# Antibody variants against thiol reductase thioredoxin

The target is thiol reductase thioredoxin: MSKFGELIDAKVPVLIDFFTEWNEPSVAMNEVIRDVAAALGDKARVIKIDVEKNRELADALRVKGLPTLMIYKAGQMVWRQSGELDANTLITLVQEQA

The starting antibody Fv, numbered sequentially along its heavy (H:) and light (L:) chains: VH: QVQLQESGPGLVKPSETLSLTCTVSGFSLSGYGLHWVRQAPGKGLEWLGVILPGGITSYNTPFTSRLTISVDTSKNQFSLKLSSVTAADTAVYYCARSRSLAFDHWGQGTLVTVSS VL: EIVLTQSPDFQSVTPKEKVTITCRASQSALNLRHWYQQKPDQSPKLLIKHASTLESGIPSRFSGSGSGTDFTLTINSLEAEDAATYYCQQSVKHPWTFGQGTKLEIK

A model of the two together, with the target as the first chain:
Amino acid sequence: MSKFGELIDAKVPVLIDFFTEWNEPSVAMNEVIRDVAAALGDKARVIKIDVEKNRELADALRVKGLPTLMIYKAGQMVWRQSGELDANTLITLVQEQA
Amino acid sequence: QVQLQESGPGLVKPSETLSLTCTVSGFSLSGYGLHWVRQAPGKGLEWLGVILPGGITSYNTPFTSRLTISVDTSKNQFSLKLSSVTAADTAVYYCARSRSLAFDHWGQGTLVTVSS
Amino acid sequence: EIVLTQSPDFQSVTPKEKVTITCRASQSALNLRHWYQQKPDQSPKLLIKHASTLESGIPSRFSGSGSGTDFTLTINSLEAEDAATYYCQQSVKHPWTFGQGTKLEIK
């Protein structure tokens, strides 16, 4: 099982934030992701992936706009969105799962 | 079949608390955002707030001090309390659920009039 | 807060014509914009979600397009039952907001 496959193999929803350190919208999401993780606790797995350190994965997933947010459920992508969302909208989305 | 139904008093006196209940059927409360939206007579729609499965709430800014949304999963209900009402709170009140960030089902609405 | 401004506020339309309603957001709402139809004395009904996805059971004469700040609801070949008020709504940022509404009447 690949390293990414292990990250998304969870019994709870997996929220992934694809970012770069130099991208202002990505940096703005740092506090948002922290707040989402705090609110959801163990009800979700929240992961940040630096695109520049994970280029092959980002290319395989066709990550182009940043930040890109993905939600996985039971190993399957159920949501994908490029752009910033606020914490309350993300919490809503993760708990609704598509 | 998914259903949401608002209930509560249709007339509330100024300064009192407006209290409404939404009774749901055909779905589990734990999978959806549960919202209240209102519409003043002849006006547009106004989002009031949401309660999420974990009990997390978010309220529209003008209502943060007056609004409480709560859920009772044992009764398949969620509720709205809006304190210190005035005539400006006269509206049709809708409960609605969200899935994938859209309101896919709405209650029928209930008119609440604030009058002496 | 993201303000949604619809155009037009009101339109009187002949059956079978094409109708276009626009919604402009004060800041980007990505594709997280939705359209609702509300007939007199009824609750709103979801027509289009995520800018362009038609909700199940909605006639194919309805379509949505656009992204970022501007998006559009189109009714191809208007029918009499389409007389209603239409609202756009954004769900990218709390508080979630609606446009002021567009009322369509049949000539």

All structures and binding effects here are computed predictions, not laboratory measurements.

## Design 1: L:Lys93Ala

Problem: Would L:Lys93Ala make the binder better?

Solution: Probably not; predicted binding looks unchanged. Lysine and alanine both rest against target Asp86 from CDR-L3, so the long, charged side chain seems dispensable. The starting design remains the current lead.

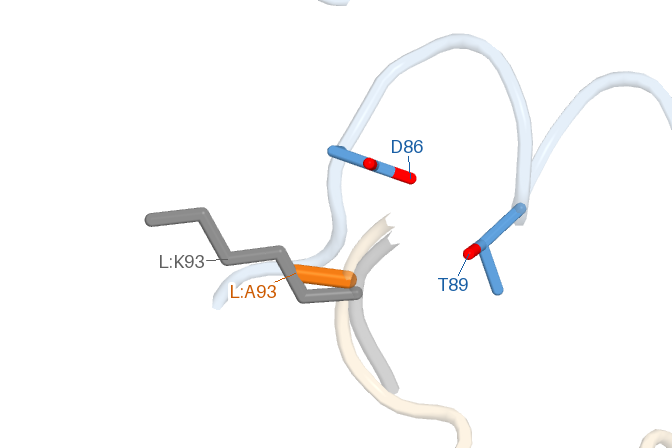
L:Lys93Ala near target Asp86 and Thr89, with the old side chain gray, the new one orange and target residues blue. These views use one predicted model apiece and draw its polar contacts as dashes; only those that persist from model to model count as bonds in the text.

## Design 2: L:Val92Tyr and L:His94Glu

Problem: Suppose L:Val92Tyr and L:His94Glu were present. Would the antibody become a poorer binder?

Solution: Yes, a far poorer one is predicted. In the current lead's CDR-L3, valine touches target Leu85, while histidine meets Asn88 and hydrogen-bonds through its backbone to Asp86. The variant cannot be placed reliably. Glutamate may repel Asp86, or tyrosine may crowd the site, but their effects cannot be separated.

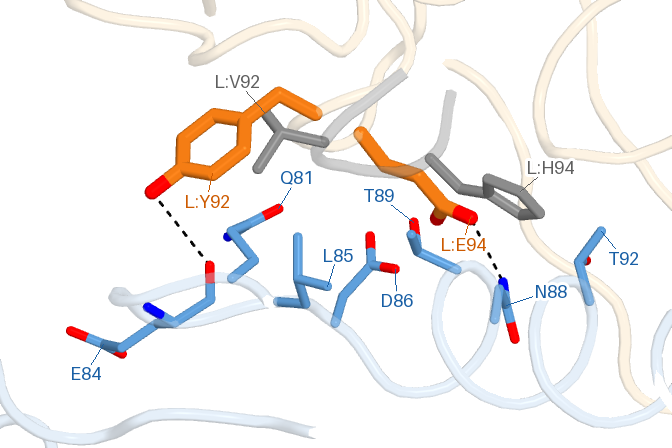
L:Val92Tyr and L:His94Glu near target Leu85, Asp86 and Asn88.

## Design 3: H:Leu101Phe

Problem: What does H:Leu101Phe do to the strength of the complex?

Solution: It is predicted to weaken it greatly. This CDR-H3 leucine nestles among target Trp79, Thr89, Thr92 and Leu93, its backbone hydrogen-bonded to Glu96. With phenylalanine, no dependable binding arrangement emerges, perhaps because the rigid ring is too large.

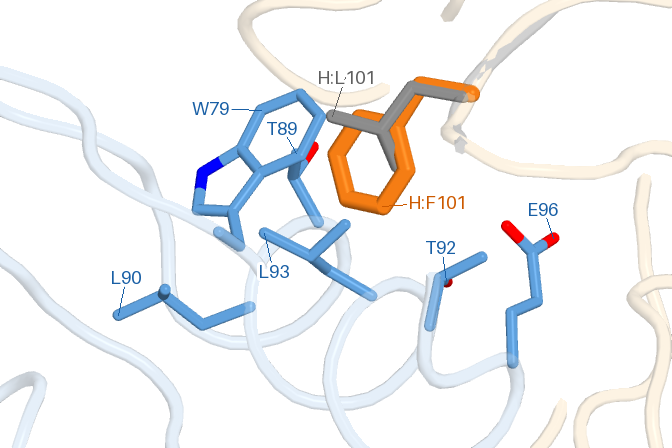
H:Leu101Phe overlaid on the current lead's pose, among target Trp79, Thr89, Thr92 and Leu93.

## Design 4: H:Gly33Asn

Problem: Does H:Gly33Asn leave affinity intact?

Solution: Yes, predicted affinity holds. This CDR-H1 position trades a backbone hydrogen bond to target Glu96 for packing against Thr92 and a bond to its backbone. Meanwhile, L:Leu32 loses touch with target Gln81. Gains and losses appear to cancel, and the current lead stays.

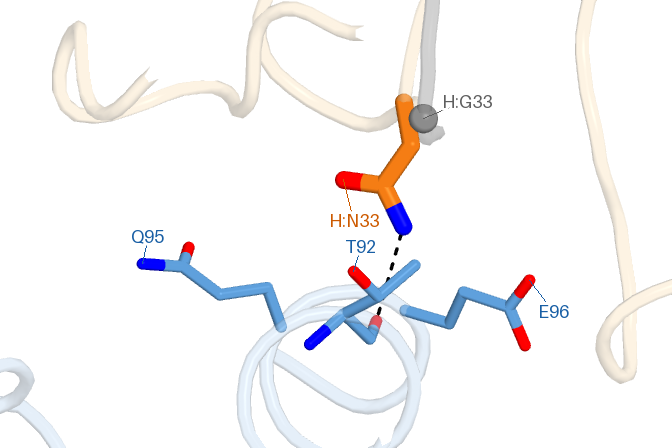
H:Gly33Asn beside target Thr92, Gln95 and Glu96.

## Design 5: H:Ser58Ile and H:Ser98Arg

Problem: Would H:Ser58Ile with H:Ser98Arg improve the binder?

Solution: Probably not; modelled binding looks far worse. Beforehand, H:Ser58 in CDR-H2 touches target Asn88, and H:Ser98 in CDR-H3 hydrogen-bonds to target Glu96. The new contacts are uncertain. Arginine might be too bulky despite its complementary charge, though either mutation could be responsible.

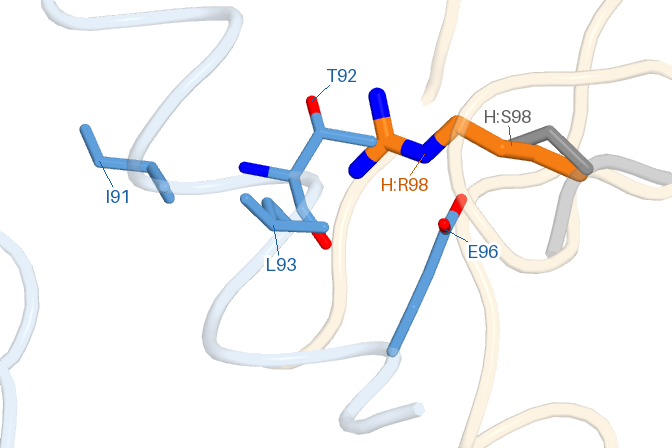
H:Ser98Arg overlaid on the current lead's pose, near target Thr92, Leu93 and Glu96.

## Design 6: H:Leu101Ser and L:Leu30Tyr

Problem: Suppose the antibody carried H:Leu101Ser and L:Leu30Tyr. Would it bind more poorly?

Solution: Yes, much more poorly, by prediction. H:Leu101 normally covers the target patch around Trp79 and Leu93, while L:Leu30 in CDR-L1 lies against target Gln81 and Gly83. No trustworthy complex emerges without them. Disrupted nonpolar packing is a plausible cause, but the pair isolates neither mutation.

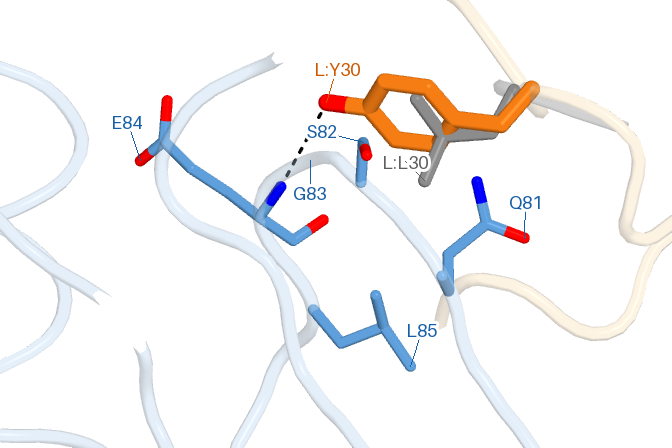
L:Leu30Tyr near target Gln81, Ser82 and Gly83.

## Design 7: H:Arg99Lys

Problem: How does H:Arg99Lys affect the strength of the complex?

Solution: It is predicted to strengthen it. Both residues hydrogen-bond from CDR-H3 to the backbone of target Glu96, and H:Leu52 now also touches target Gln95. Lysine's smaller charged tip may let the loops settle better. This becomes the current lead.

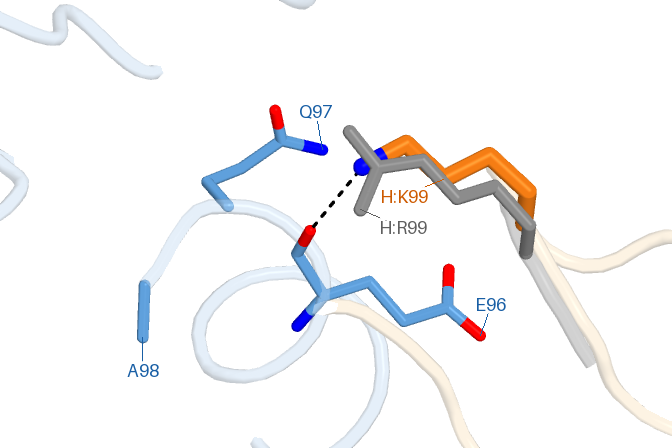
H:Arg99Lys beside target Glu96, Gln97 and Ala98.

## Design 8: H:Leu101Ser

Problem: Does H:Leu101Ser alone leave affinity intact?

Solution: No, computed affinity drops. Serine keeps the backbone bond to target Glu96 but none of leucine's packing. H:Ser100, L:Leu32 and L:His50 also lose contact with target Trp79. With serine apparently too small and polar, and phenylalanine too bulky, leucine stays.

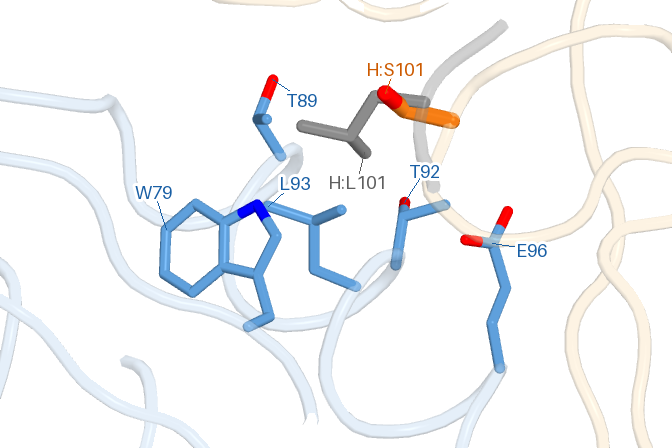
H:Leu101Ser among target Trp79, Thr89, Thr92 and Leu93.

## Design 9: H:Gly33Phe

Problem: Would H:Gly33Phe make the binder better?

Solution: Probably not; predicted binding looks much worse. In the current lead, glycine only grazes target Glu96, and with phenylalanine the antibody's placement becomes unreliable. The space that accepts asparagine probably cannot hold an aromatic ring.

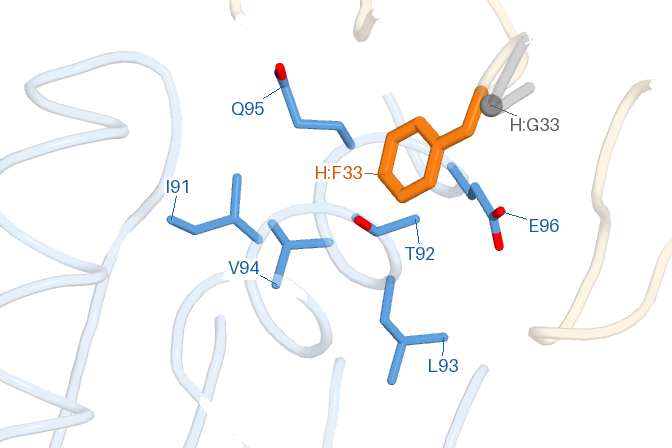
H:Gly33Phe overlaid on the current lead's pose, near target Thr92, Gln95 and Glu96.

## Design 10: L:Asn31Asp

Problem: Suppose L:Asn31Asp were present. Would binding suffer?

Solution: Yes, it is expected to suffer badly. Both residues hydrogen-bond from CDR-L1 to target Gln81, so the contacts do not explain the result. An added negative charge may be unwelcome near this acidic target.

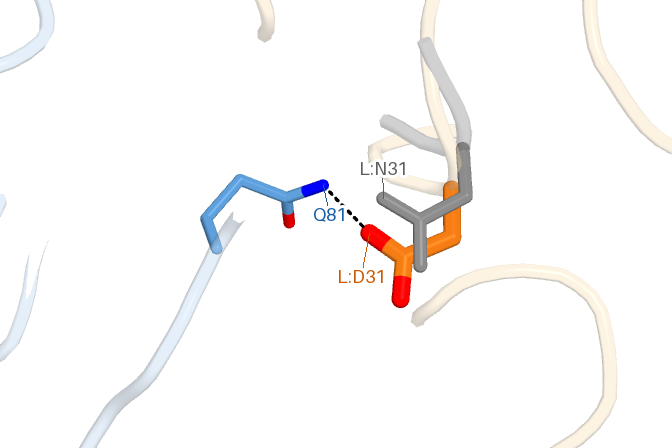
L:Asn31Asp beside target Gln81.

## Design 11: H:Ser100Asn

Problem: What does H:Ser100Asn do to the strength of the complex?

Solution: It greatly strengthens the modelled complex. Asparagine keeps this CDR-H3 position's packing against target Trp79 and backbone bond to Glu96, and adds a hydrogen bond to Gln97. The amide's longer reach seems to outweigh a lost backbone bond from H:Pro53 to target Gln95. The mutation joins H:Arg99Lys in the current lead.

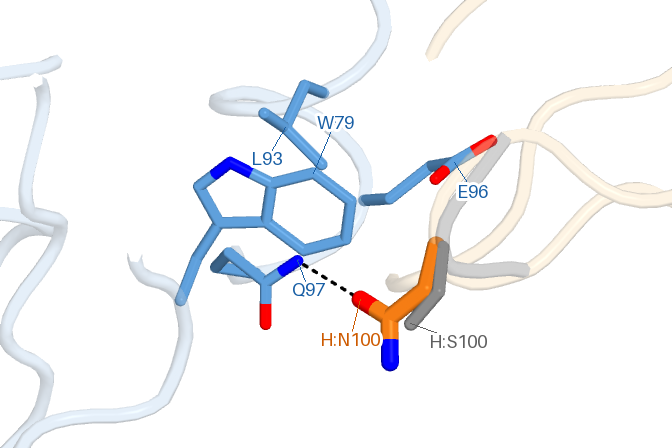
H:Ser100Asn near target Trp79, Glu96 and Gln97.

## Design 12: L:Leu32Tyr

Problem: Does L:Leu32Tyr preserve affinity?

Solution: No, predicted affinity falls sharply. Tyrosine retains this CDR-L1 leucine's packing against target Trp79 and Gln81, and even hydrogen-bonds to both. However, H:Leu101 loses target Trp79, while target Thr89 loses its contact with L:His94 and its hydrogen bond with L:Trp96. The larger ring may gain local bonds by displacing its neighbors.

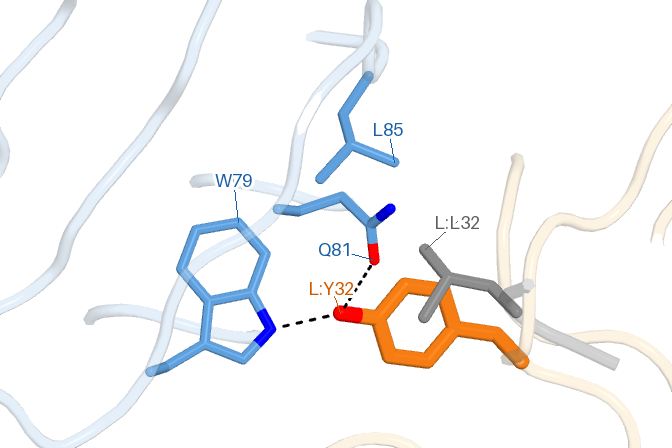
L:Leu32Tyr near target Trp79, Gln81 and Leu85.

## Design 13: H:Gly54Ser and H:Ser58Tyr

Problem: Would H:Gly54Ser with H:Ser58Tyr make the binder better?

Solution: Probably, yes; predicted binding improves. In CDR-H2, H:Ser54 rests against target Lys43, which glycine only brushes, and hydrogen-bonds to Gln95 through both backbone and side chain. H:Tyr58 keeps the contact with target Asn88 and adds a hydrogen bond to it.

Elsewhere, H:Pro53 reaches target Ala98 and L:His94 bonds to target Thr92, while H:Ile56, H:Leu101 and L:Leu30 lose target Ile91, Trp79 and Gly83, respectively. The new bonds to target amides plausibly drive the gain, though neither mutation earns the credit alone. Both enter the current lead.

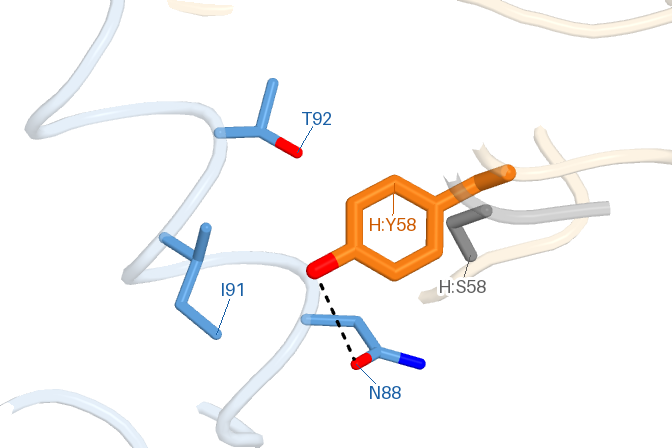
H:Ser58Tyr near target Asn88, Ile91 and Thr92.

## Design 14: H:Lys99Ser

Problem: Suppose H:Lys99Ser were present. Would this be a poorer binder?

Solution: Yes, a poorer one is predicted. Lysine's hydrogen bond to the backbone of target Glu96 gives way to a glancing contact. H:Pro53 also loses target Ala98, and L:His94 its bond to target Thr92. Serine seems too short to bridge the gap, so lysine stays.

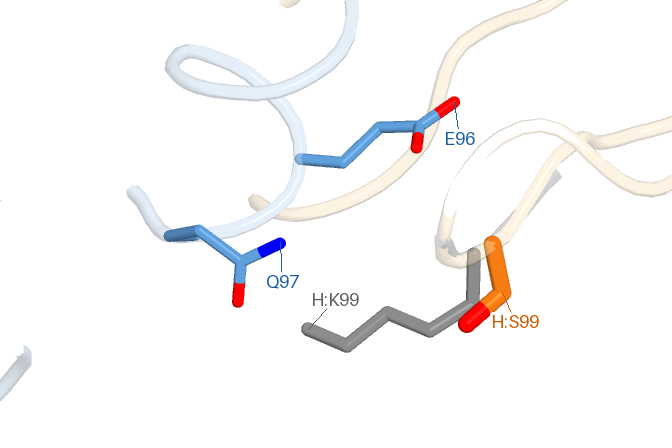
H:Lys99Ser beside target Glu96 and Gln97.

## Design 15: H:Pro53Ser and H:Asn100Ser

Problem: What do H:Pro53Ser and H:Asn100Ser do to the strength of the complex?

Solution: They are predicted to weaken it greatly. In CDR-H2, proline's packing against target Gln95 and Ala98 gives way to a hydrogen bond to Gln95, while H:Ser100 lacks asparagine's bond to target Gln97. Extra packing by H:Leu101 and L:Trp96 does not compensate. Design 11 suggests that losing asparagine matters; proline's share is unknown.

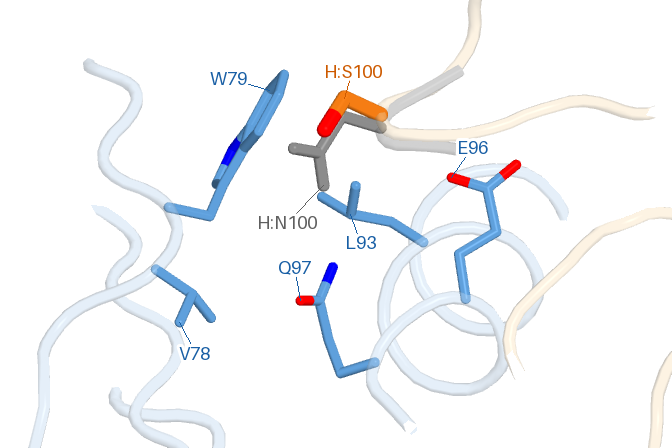
H:Asn100Ser near target Trp79, Glu96 and Gln97.

## What this target wants from a binder

Design 13 ranks best, with predicted binding far better than the start. It carries H:Gly54Ser, H:Ser58Tyr, H:Arg99Lys and H:Ser100Asn.

Its sequence: VH: QVQLQESGPGLVKPSETLSLTCTVSGFSLSGYGLHWVRQAPGKGLEWLGVILPSGITYYNTPFTSRLTISVDTSKNQFSLKLSSVTAADTAVYYCARSKNLAFDHWGQGTLVTVSS VL: EIVLTQSPDFQSVTPKEKVTITCRASQSALNLRHWYQQKPDQSPKLLIKHASTLESGIPSRFSGSGSGTDFTLTINSLEAEDAATYYCQQSVKHPWTFGQGTKLEIK

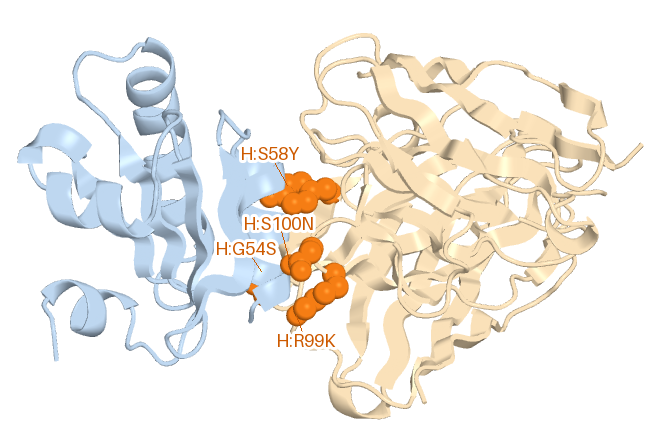
The final complex, with the target pale blue, the binder pale orange and side chains that differ from the start as orange spheres.

The predictions favor a CDR-H3 that surrounds target Glu96 with hydrogen bonds from H:Ser98 through H:Leu101. Among the residues tried, they prefer a long, slim lysine at H:99, an asparagine at H:100 that reaches target Gln97, and a medium-sized, nonpolar leucine at H:101 against target Thr89, Thr92 and Leu93.

Around that core, they favor H:Ser54 and H:Tyr58 together, offering hydroxyls to target Gln95 and Asn88, with leucine kept at L:32 against target Trp79 and neutral asparagine at L:31.

They disfavor phenylalanine at H:33 or H:101, tyrosine at L:32, aspartate at L:31, and shrinking H:99, H:100 or H:101 to serine. Extra hydrogen bonds appear to help only when the side chain making them also fits.